# A Helical Minibinder Against a Bacterial DNA-Binding Protein

The starting design is a 93-residue helical minibinder that rests against a bacterial DNA-binding protein, possibly a single domain of it. Every structure and every effect on binding described here is computed, not measured.

Target: MTQVQKSPSGGTAELCPRPGPSKPRLRRWEASQYLLDEHGIEPAPATLAKLACVGGGPPFQKAGRVPLYPVDLLDEWAVTRLGAVVRSTSEASR

Starting binder: SEEYYMRLQLEKKKKLKELFNKAETKEDYEELGKFMFQNEDFMIEAVEKLKKKYNHPFKNFDMFAWKFNEEIEKKGELSEETKKVFKDILKIL

Here is the predicted structure of the unmutated complex.
């Protein structure tokens, strides 16, 4: 469950979080789009395929031969990849 | 039904052939890549059939897709080896 409870509108606060996807596991092309839409990071489906070969990508399960990416694990992977918030381009991500 | 499944497979084969044959620009190859990942089950089966019939260098669809993407990103075009894989896939489908 990676959905954030909707917040009331107010001032400059971000309105409602976007609803999560309608299904708990995503096909690779859907996972790529989800990471862009929800986390602002851009592993193309081919990058996810490479990471499946060498390791270090979002975890996935298989339905037969097809990879399926659990949404909660995509969220965890994305947070780890993004690192800490910085205030200048010379400040390293923590 | 079996008839519906076979019609879908034929339509995917036709689309793959069209996209592969027309591809000239980086944008064309990106469209081909998008098709492959949107139809990953079809492509995985095609690569597995290829492995059974030929001694190709690719272990699975993920390796093939990785090489495909590297060629497009680095060169903007496919190697002759990668083109041959597509041609062989279209023969066995």
């Amino acid at each position: 469950m990676t959905q954030v409870q909707k917040s009331p509108s107010g001032g400059t606060a971000e309105l409602c979080p976007r609803p999560g996807p309608s299904k708990p596991r995503l096909r690779r092309w859907e996972a790529s789009q989800y990471l862009l839409d929800e986390h602002g990071i851009e592993p193309a489906p081919a990058t996810l395929a490479k990471l499946a070969c060498v390791g270090g990508g979002p975890p996935f399960q298989k339905a037969g031969r097809v990879p399926l990416y659990p949404v909660d694990l995509l969220d965890e992977w994305a947070v780890t990849r993004l690192g800490a918030v910085v205030r200048s381009t010379s400040e390293a991500s923590r | 039904s079996e008839e519906y499944y076979m019609r879908l497979q034929l339509e995917k084969k036709k689309k793959l052939k069209e996209l592969f044959n027309k591809a000239e620009t980086k944008e064309d190859y990106e469209e081909l890549g998008k098709f492959m990942f949107q139809n990953e089950d079809f492509m995985i089966e095609a690569v597995e059939k290829l492995k059974k019939k030929y001694n190709h260098p690719f272990k699975n669809f993920d390796m093939f897709a990785w090489k495909f993407n590297e060629e497009i990103e680095k060169k903007g075009e496919l190697s002759e080896e990668t083109k041959k894989v597509f041609k062989d896939i279209l023969k066995i489908l």

From the binder's second helix, Phe37 lies against the target's Arg28, Pro45, Ala46 and Ala49, and Gln38 meets Trp29. The third helix runs past the target's Arg27, Arg28, Arg65, Val66 and Pro67. The fourth brings Asp62 to the target's Arg28 and sets Trp66 and Asn69 along the helical stretch from Ala46 to Val54. Changed residues always belong to the binder, and the residues they contact belong to the target. Each variant is built on the running best, initially the starting design.

## 1. Positions 37, 44 and 62

The changes are phenylalanine 37 to tyrosine, isoleucine 44 to methionine and aspartate 62 to tryptophan. Phe37 contacts Arg28, Pro45, Ala46 and Ala49, while Ile44 lies on Arg65 and Val66. Asp62 touches Ala49 and forms a salt bridge with Arg28.

In silico, affinity falls far below that of the running best. Tyr37 keeps only Pro45 and Ala46, Met44 finds no steady partner, and Trp62 spreads over the patch Phe37 covered. The binder's Glu40 leaves Arg28 and Pro67 to pair with Arg27. Losing both bridges to Arg28 is a plausible cause.

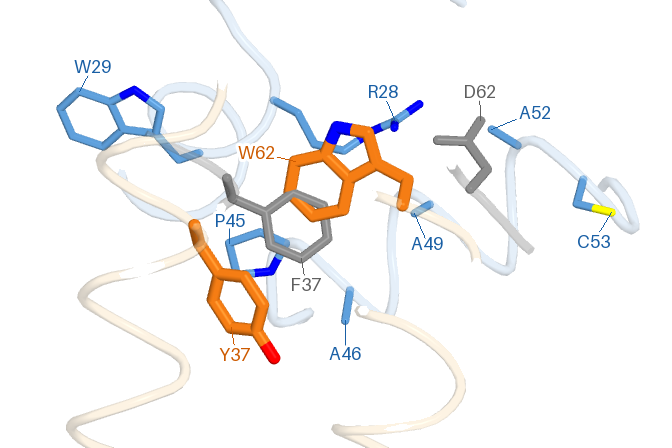
Phenylalanine 37 to tyrosine and aspartate 62 to tryptophan near Arg28, Pro45, Ala46 and Ala49, with old side chains gray, new ones orange and target residues blue. Here and below, any dashes link polar atoms that lie close in one sampled model; a bond that most other predictions lack is treated as absent in the text.

## 2. Positions 37 and 66

This variant takes phenylalanine 37 to tryptophan and tryptophan 66 to aspartate. Phe37 covers the patch around Pro45, and Trp66 covers Lys50, Cys53 and Val54.

The pair is predicted to reduce affinity sharply, and no reliable bound arrangement emerges. Replacing a broad ring with a small charged group probably forfeits nonpolar contact, though the bulkier residue 37 may contribute.

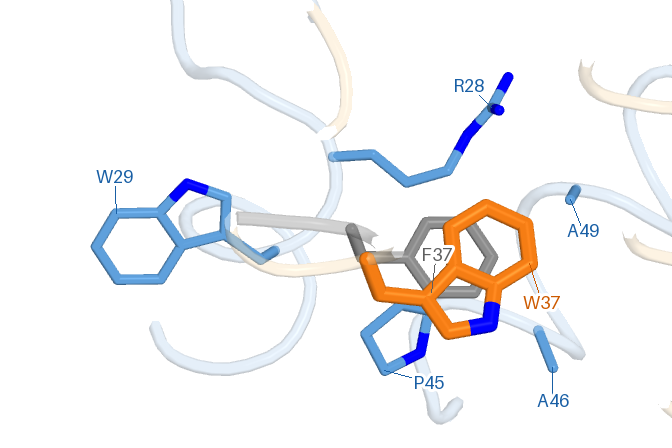
Phenylalanine 37 to tryptophan beside Arg28, Pro45, Ala46 and Ala49.

## 3. Positions 37, 41 and 62

Here the changes are phenylalanine 37 to valine, aspartate 41 to glutamate and aspartate 62 to serine. Phe37 and Asp62 both contact Arg28 and Ala49, and Asp41 pairs with Arg27.

Should these be adopted, the target is expected to be held far more weakly. The binder's placement becomes uncertain. Less nonpolar surface and a missing charge beside Arg28 could both matter.

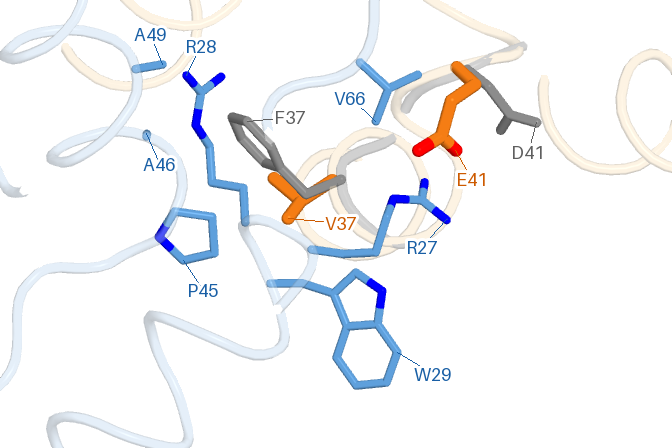
Phenylalanine 37 to valine and aspartate 41 to glutamate, overlaid on the earlier pose near Arg27, Arg28 and Pro45.

## 4. Positions 45 and 62

The variant combines glutamate 45 to arginine with aspartate 62 to histidine. Glu45 grazes Arg65, and Asp62 bridges to Arg28.

According to the prediction, the binder becomes much worse at holding the target, with no dependable docking. Both changes remove negative charge near arginines, and the new Arg45 may repel the target's Arg65.

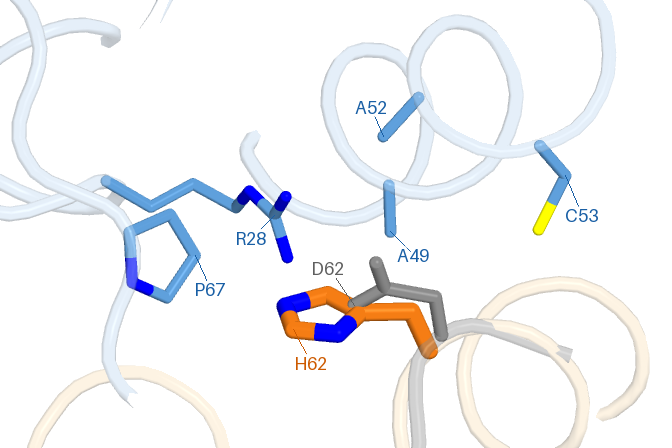
Aspartate 62 to histidine, overlaid on the earlier pose near Arg28 and Ala49.

## 5. Positions 38, 40 and 44

The changes are glutamine 38 to tyrosine, glutamate 40 to arginine and isoleucine 44 to lysine. Gln38 touches Trp29, Glu40 bridges to Arg28 and touches Pro67, and Ile44 rests on Arg65 and Val66.

Relative to the running best, this variant is predicted to bind far worse. Its contacts cannot be assigned with confidence, but two new positive charges facing arginines suggest repulsion.

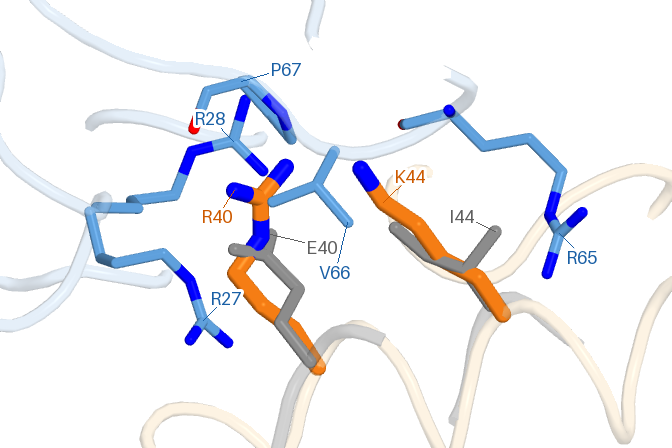
Glutamate 40 to arginine and isoleucine 44 to lysine, overlaid on the earlier pose near Arg28, Arg65, Val66 and Pro67.

## 6. Positions 62 and 69

This variant takes aspartate 62 to glutamate and asparagine 69 to tryptophan. Asp62 contacts Arg28 and Ala49, and Asn69 contacts Ala46.

Swapped into the running best, the changes severely impair modelled binding. Glu62 keeps the salt bridge but leaves Ala49, while Trp69 still touches only Ala46. The binder's Glu40 loses Pro67, and its Ile44 loses Val66. The larger side chains may shift the binder, so preserving charge is apparently not enough.

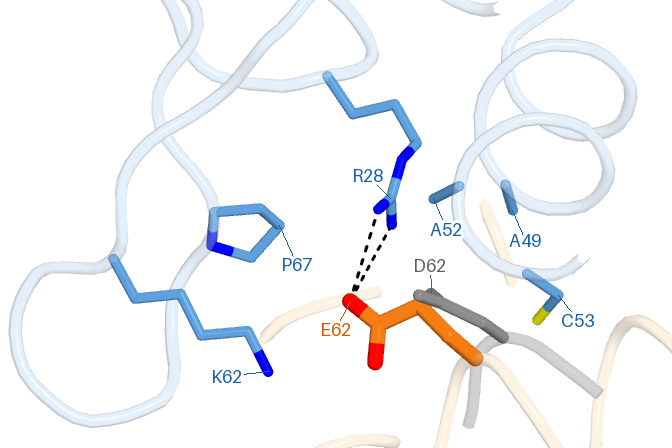
Aspartate 62 to glutamate near Arg28, Ala49 and Pro67.

## 7. Positions 37, 40 and 44

The changes are phenylalanine 37 to serine, glutamate 40 to leucine and isoleucine 44 to valine. The original residues span the target from Pro45 through Arg28 to Val66.

Computed affinity declines steeply, and the complex has no trustworthy geometry. Removing a ring, a salt bridge and some aliphatic bulk together probably leaves too little to anchor it.

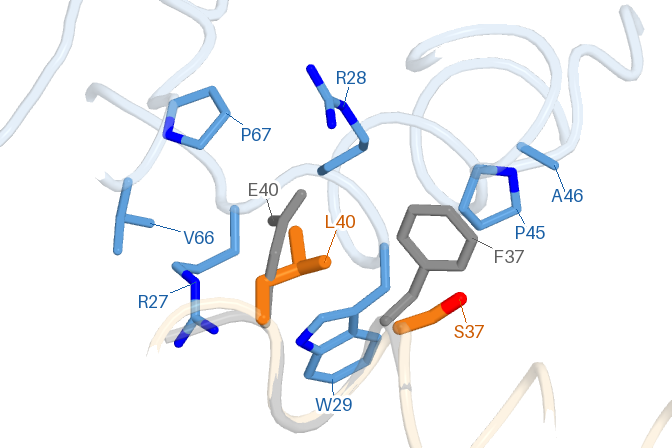
Phenylalanine 37 to serine and glutamate 40 to leucine, overlaid on the earlier pose near Arg28, Pro45 and Pro67.

## 8. Positions 37 and 62

The variant pairs phenylalanine 37 to isoleucine with aspartate 62 to serine. Both original residues meet Arg28 and Ala49.

The combination is modelled as strongly affinity-reducing, with no clear binding position. Branched isoleucine may be a poor substitute for a flat ring, and serine cannot form a salt bridge.

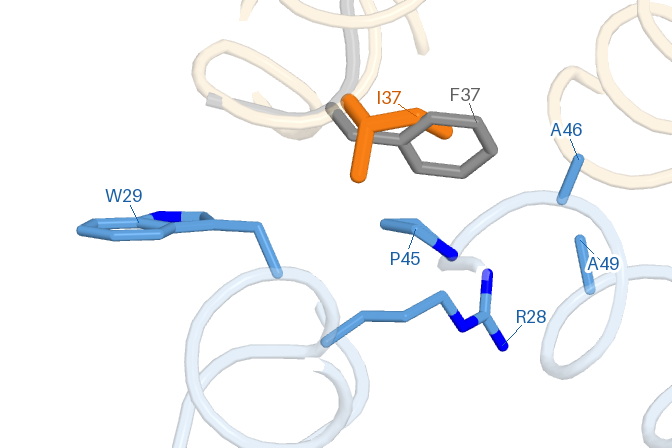
Phenylalanine 37 to isoleucine, overlaid on the earlier pose near Arg28, Pro45, Ala46 and Ala49.

## 9. Positions 62 and 69

Here aspartate 62 to glutamate accompanies asparagine 69 to isoleucine. Asp62 pairs with Arg28, and Asn69 sits against Ala46.

With these adopted, the predicted hold on the target is much weaker, and the docking is unresolved. As in variant 6, either the longer acid or the loss of the small polar amide could be responsible.

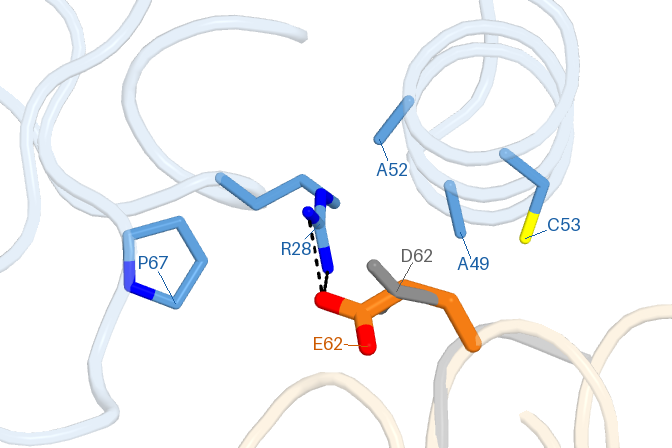
Aspartate 62 to glutamate beside Arg28 and Ala49.

## 10. Positions 37 and 69

The changes are phenylalanine 37 to tryptophan and asparagine 69 to valine. Both original residues touch Ala46, and Phe37 also reaches Arg28, Pro45 and Ala49.

The prediction makes this binder far worse at holding the target. Both new residues retain the old partners, yet the binder's Glu40 no longer lies against Arg28, and its Trp66 loses Cys53. A subtly disturbed fit is possible, though the contacts hardly explain so large a drop.

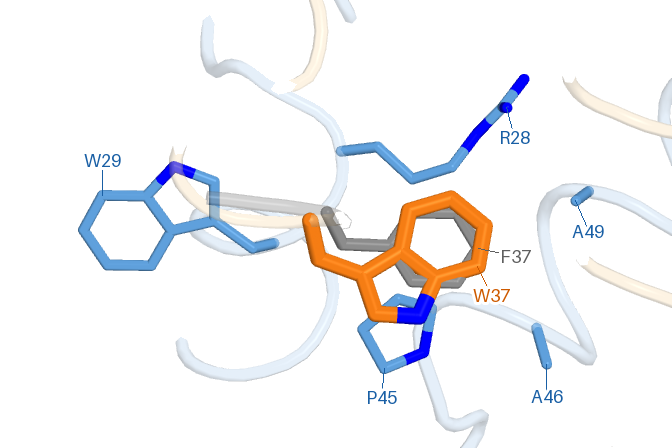
Phenylalanine 37 to tryptophan against Arg28, Pro45, Ala46 and Ala49.

## 11. Positions 37 and 66

This variant takes phenylalanine 37 to tyrosine and tryptophan 66 to phenylalanine. The original rings cover the patches around Pro45 and Cys53, respectively.

Binding is expected to be far poorer than for the running best, and no convincing complex forms in the model. Both positions remain aromatic, which suggests that ring size or polarity matters at one or both.

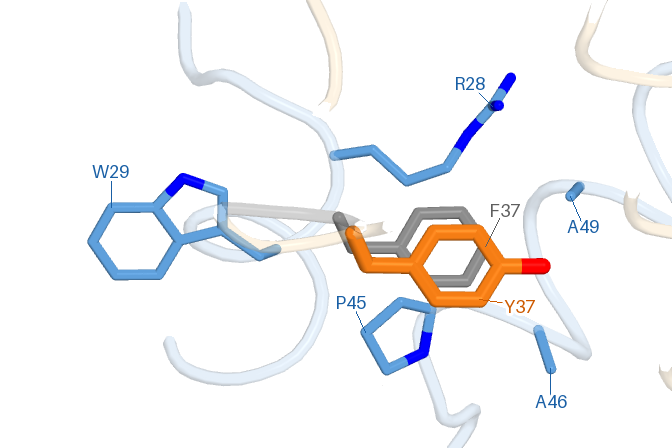
Phenylalanine 37 to tyrosine near Arg28, Pro45, Ala46 and Ala49.

## 12. Positions 38, 75 and 80

The changes are glutamine 38 to lysine, lysine 75 to glutamate and glutamate 80 to proline. Gln38 touches Trp29, while the other two, in the fourth and fifth helices, have no steady target contact.

Swapped in, these changes boost predicted binding, and all three carry forward in the new running best. Lys38 stays on Trp29, the other two remain off the interface, and the binder's Asp41 loses its bridge to Arg27. The contacts do not explain the gain. Lysine may suit the aromatic face of Trp29, or proline may steady the start of its helix.

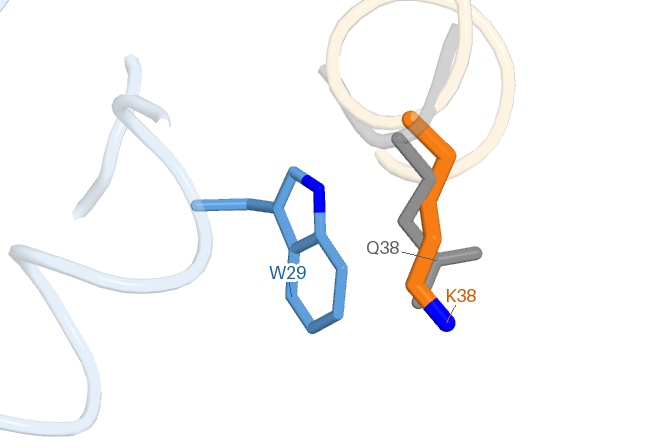
Glutamine 38 to lysine beside Trp29.

## 13. Positions 15 and 65

The variant combines lysine 15 to arginine with alanine 65 to glutamate. Lys15, in the first helix, makes no regular target contact, and Ala65 brushes Ala46 and Ala49.

In silico, affinity drops far below the running best, and the binder's position is uncertain. Glutamate may sit poorly beside two alanines, but its effect cannot be separated from that of the arginine.

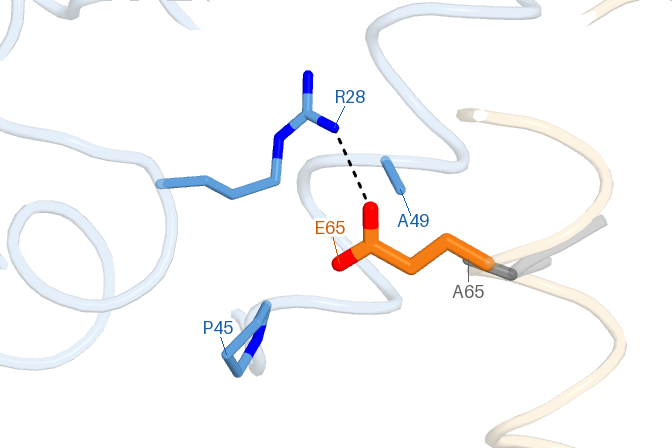
Alanine 65 to glutamate near Arg28, Pro45 and Ala49.

## 14. Positions 61 and 69

The changes are phenylalanine 61 to glutamate and asparagine 69 to aspartate. Phe61 has no lasting target contact, and Asn69 touches Ala46.

The pair is computed to reduce affinity greatly. Glu61 stays off the target and Asp69 keeps Ala46, but the binder's Asp62 loses Ala49. Phe61 may support the binder's own fold, and Ala46 offers the new aspartate no complementary charge.

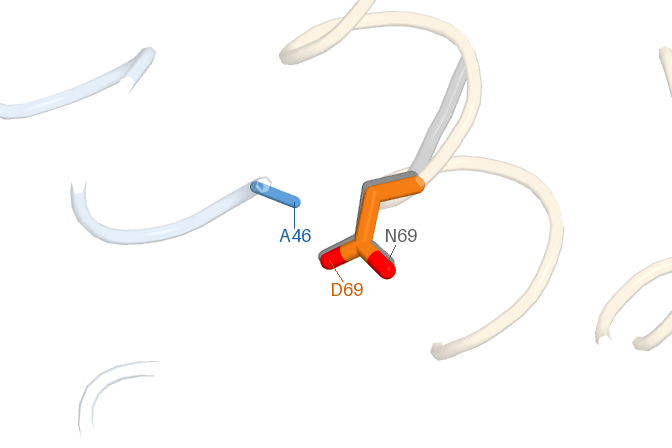
Asparagine 69 to aspartate beside Ala46.

## 15. Positions 54, 61 and 69

Tyrosine 54 to isoleucine, in a binder loop, joins phenylalanine 61 to glutamate and asparagine 69 to aspartate. Of the original residues, only Asn69 steadily touches the target, at Ala46.

Should these be adopted, the modelled grip is much weaker. Asp69 remains on Ala46, and the other two stay off the target. The binder's Asp41 regains Arg27, but its Phe37 and Asp62 both lose Ala49. The loop change evidently fails to rescue the pair from variant 14.

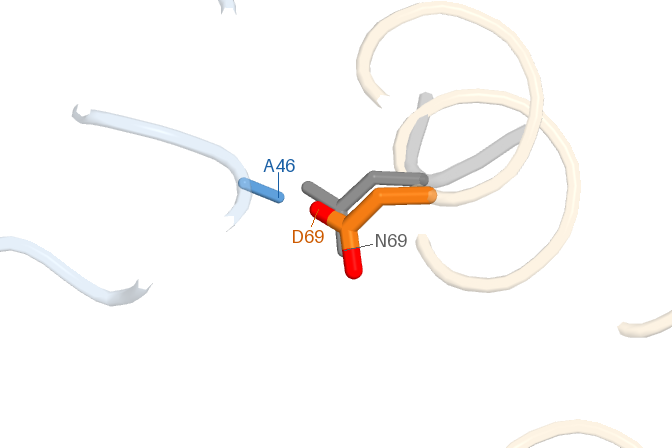
Asparagine 69 to aspartate next to Ala46.

## 16. Positions 12 and 33

This variant takes lysine 12 to arginine and glycine 33 to glutamine. These residues lie in the first and second helices, and neither steadily contacts the target.

According to the prediction, the binder becomes better at holding the target, and both changes pass into the running best. Arg12 stays off the interface, while Gln33 grazes Ala46. The binder's Asp41 bridges to Arg27 again, and its Glu48 gains a bridge to Arg65. Replacing glycine may firm up the helix carrying Phe37, although neither change is tested alone.

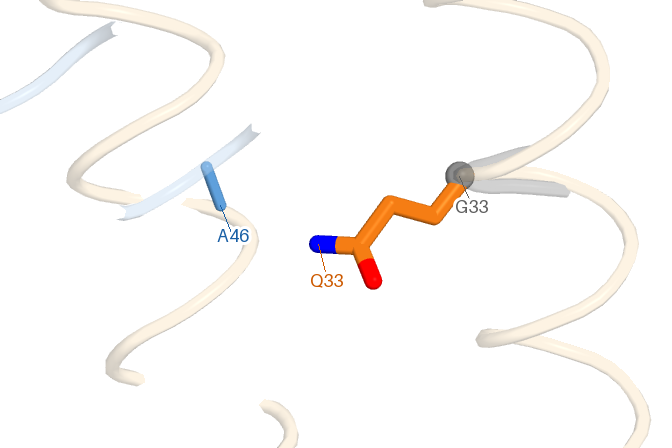
Glycine 33 to glutamine near Ala46.

## 17. Positions 65 and 69

The changes are alanine 65 to glutamate and asparagine 69 to aspartate. Ala65 lightly touches Ala46 and Ala49, and Asn69 rests on Ala46.

Relative to the running best, the variant is predicted to bind worse, though less drastically than the earlier losses. Both acids keep the old contacts, and the binder's Glu40 gains a bridge to Arg27. The cost of placing charges beside nonpolar alanines may outweigh that gain.

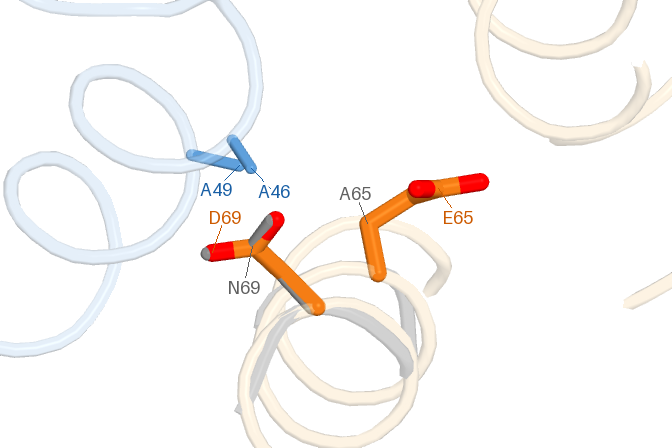
Alanine 65 to glutamate and asparagine 69 to aspartate beside Ala46 and Ala49.

## The final design and what the target favors

The best design overall is variant 16, which carries Arg12, Gln33, Lys38, Glu75 and Pro80. Its interface is modelled with confidence, and its predicted binding is far better than that of the start.

Final binder: SEEYYMRLQLERKKKLKELFNKAETKEDYEELQKFMFKNEDFMIEAVEKLKKKYNHPFKNFDMFAWKFNEEIEKEGELSPETKKVFKDILKIL

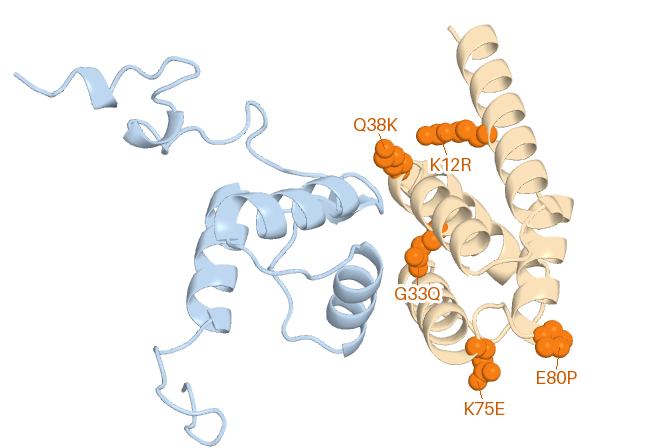
The whole final complex, with the target pale blue, the binder pale orange and the side chains that differ from the start as orange spheres.

The predictions favor a binder that answers the target's arginines with acids: Glu40 and Asp62 at Arg28, Asp41 at Arg27, and Glu45 and Glu48 at Arg65. They also favor closely fitted nonpolar side chains, with Phe37 over Pro45, Ala46 and Ala49, Ile44 against Val66, Met63 on Cys53, and Trp66 across Lys50, Cys53 and Val54. Lysine is accommodated at binder position 38 beside Trp29, while the small, neutral Ala65 and Asn69 appear to suit the surface around Ala46.

Because the changes come in groups, these preferences are inferences. Still, every variant replacing the binder's Phe37, Glu40, Ile44, Phe61, Asp62, Ala65, Trp66 or Asn69 loses predicted affinity, even where the replacement is chemically similar. The predictions argue against positive charges facing the arginines, acids facing the alanines and resized aromatic anchors. They favor keeping this core intact and making changes at its rim or elsewhere in the scaffold.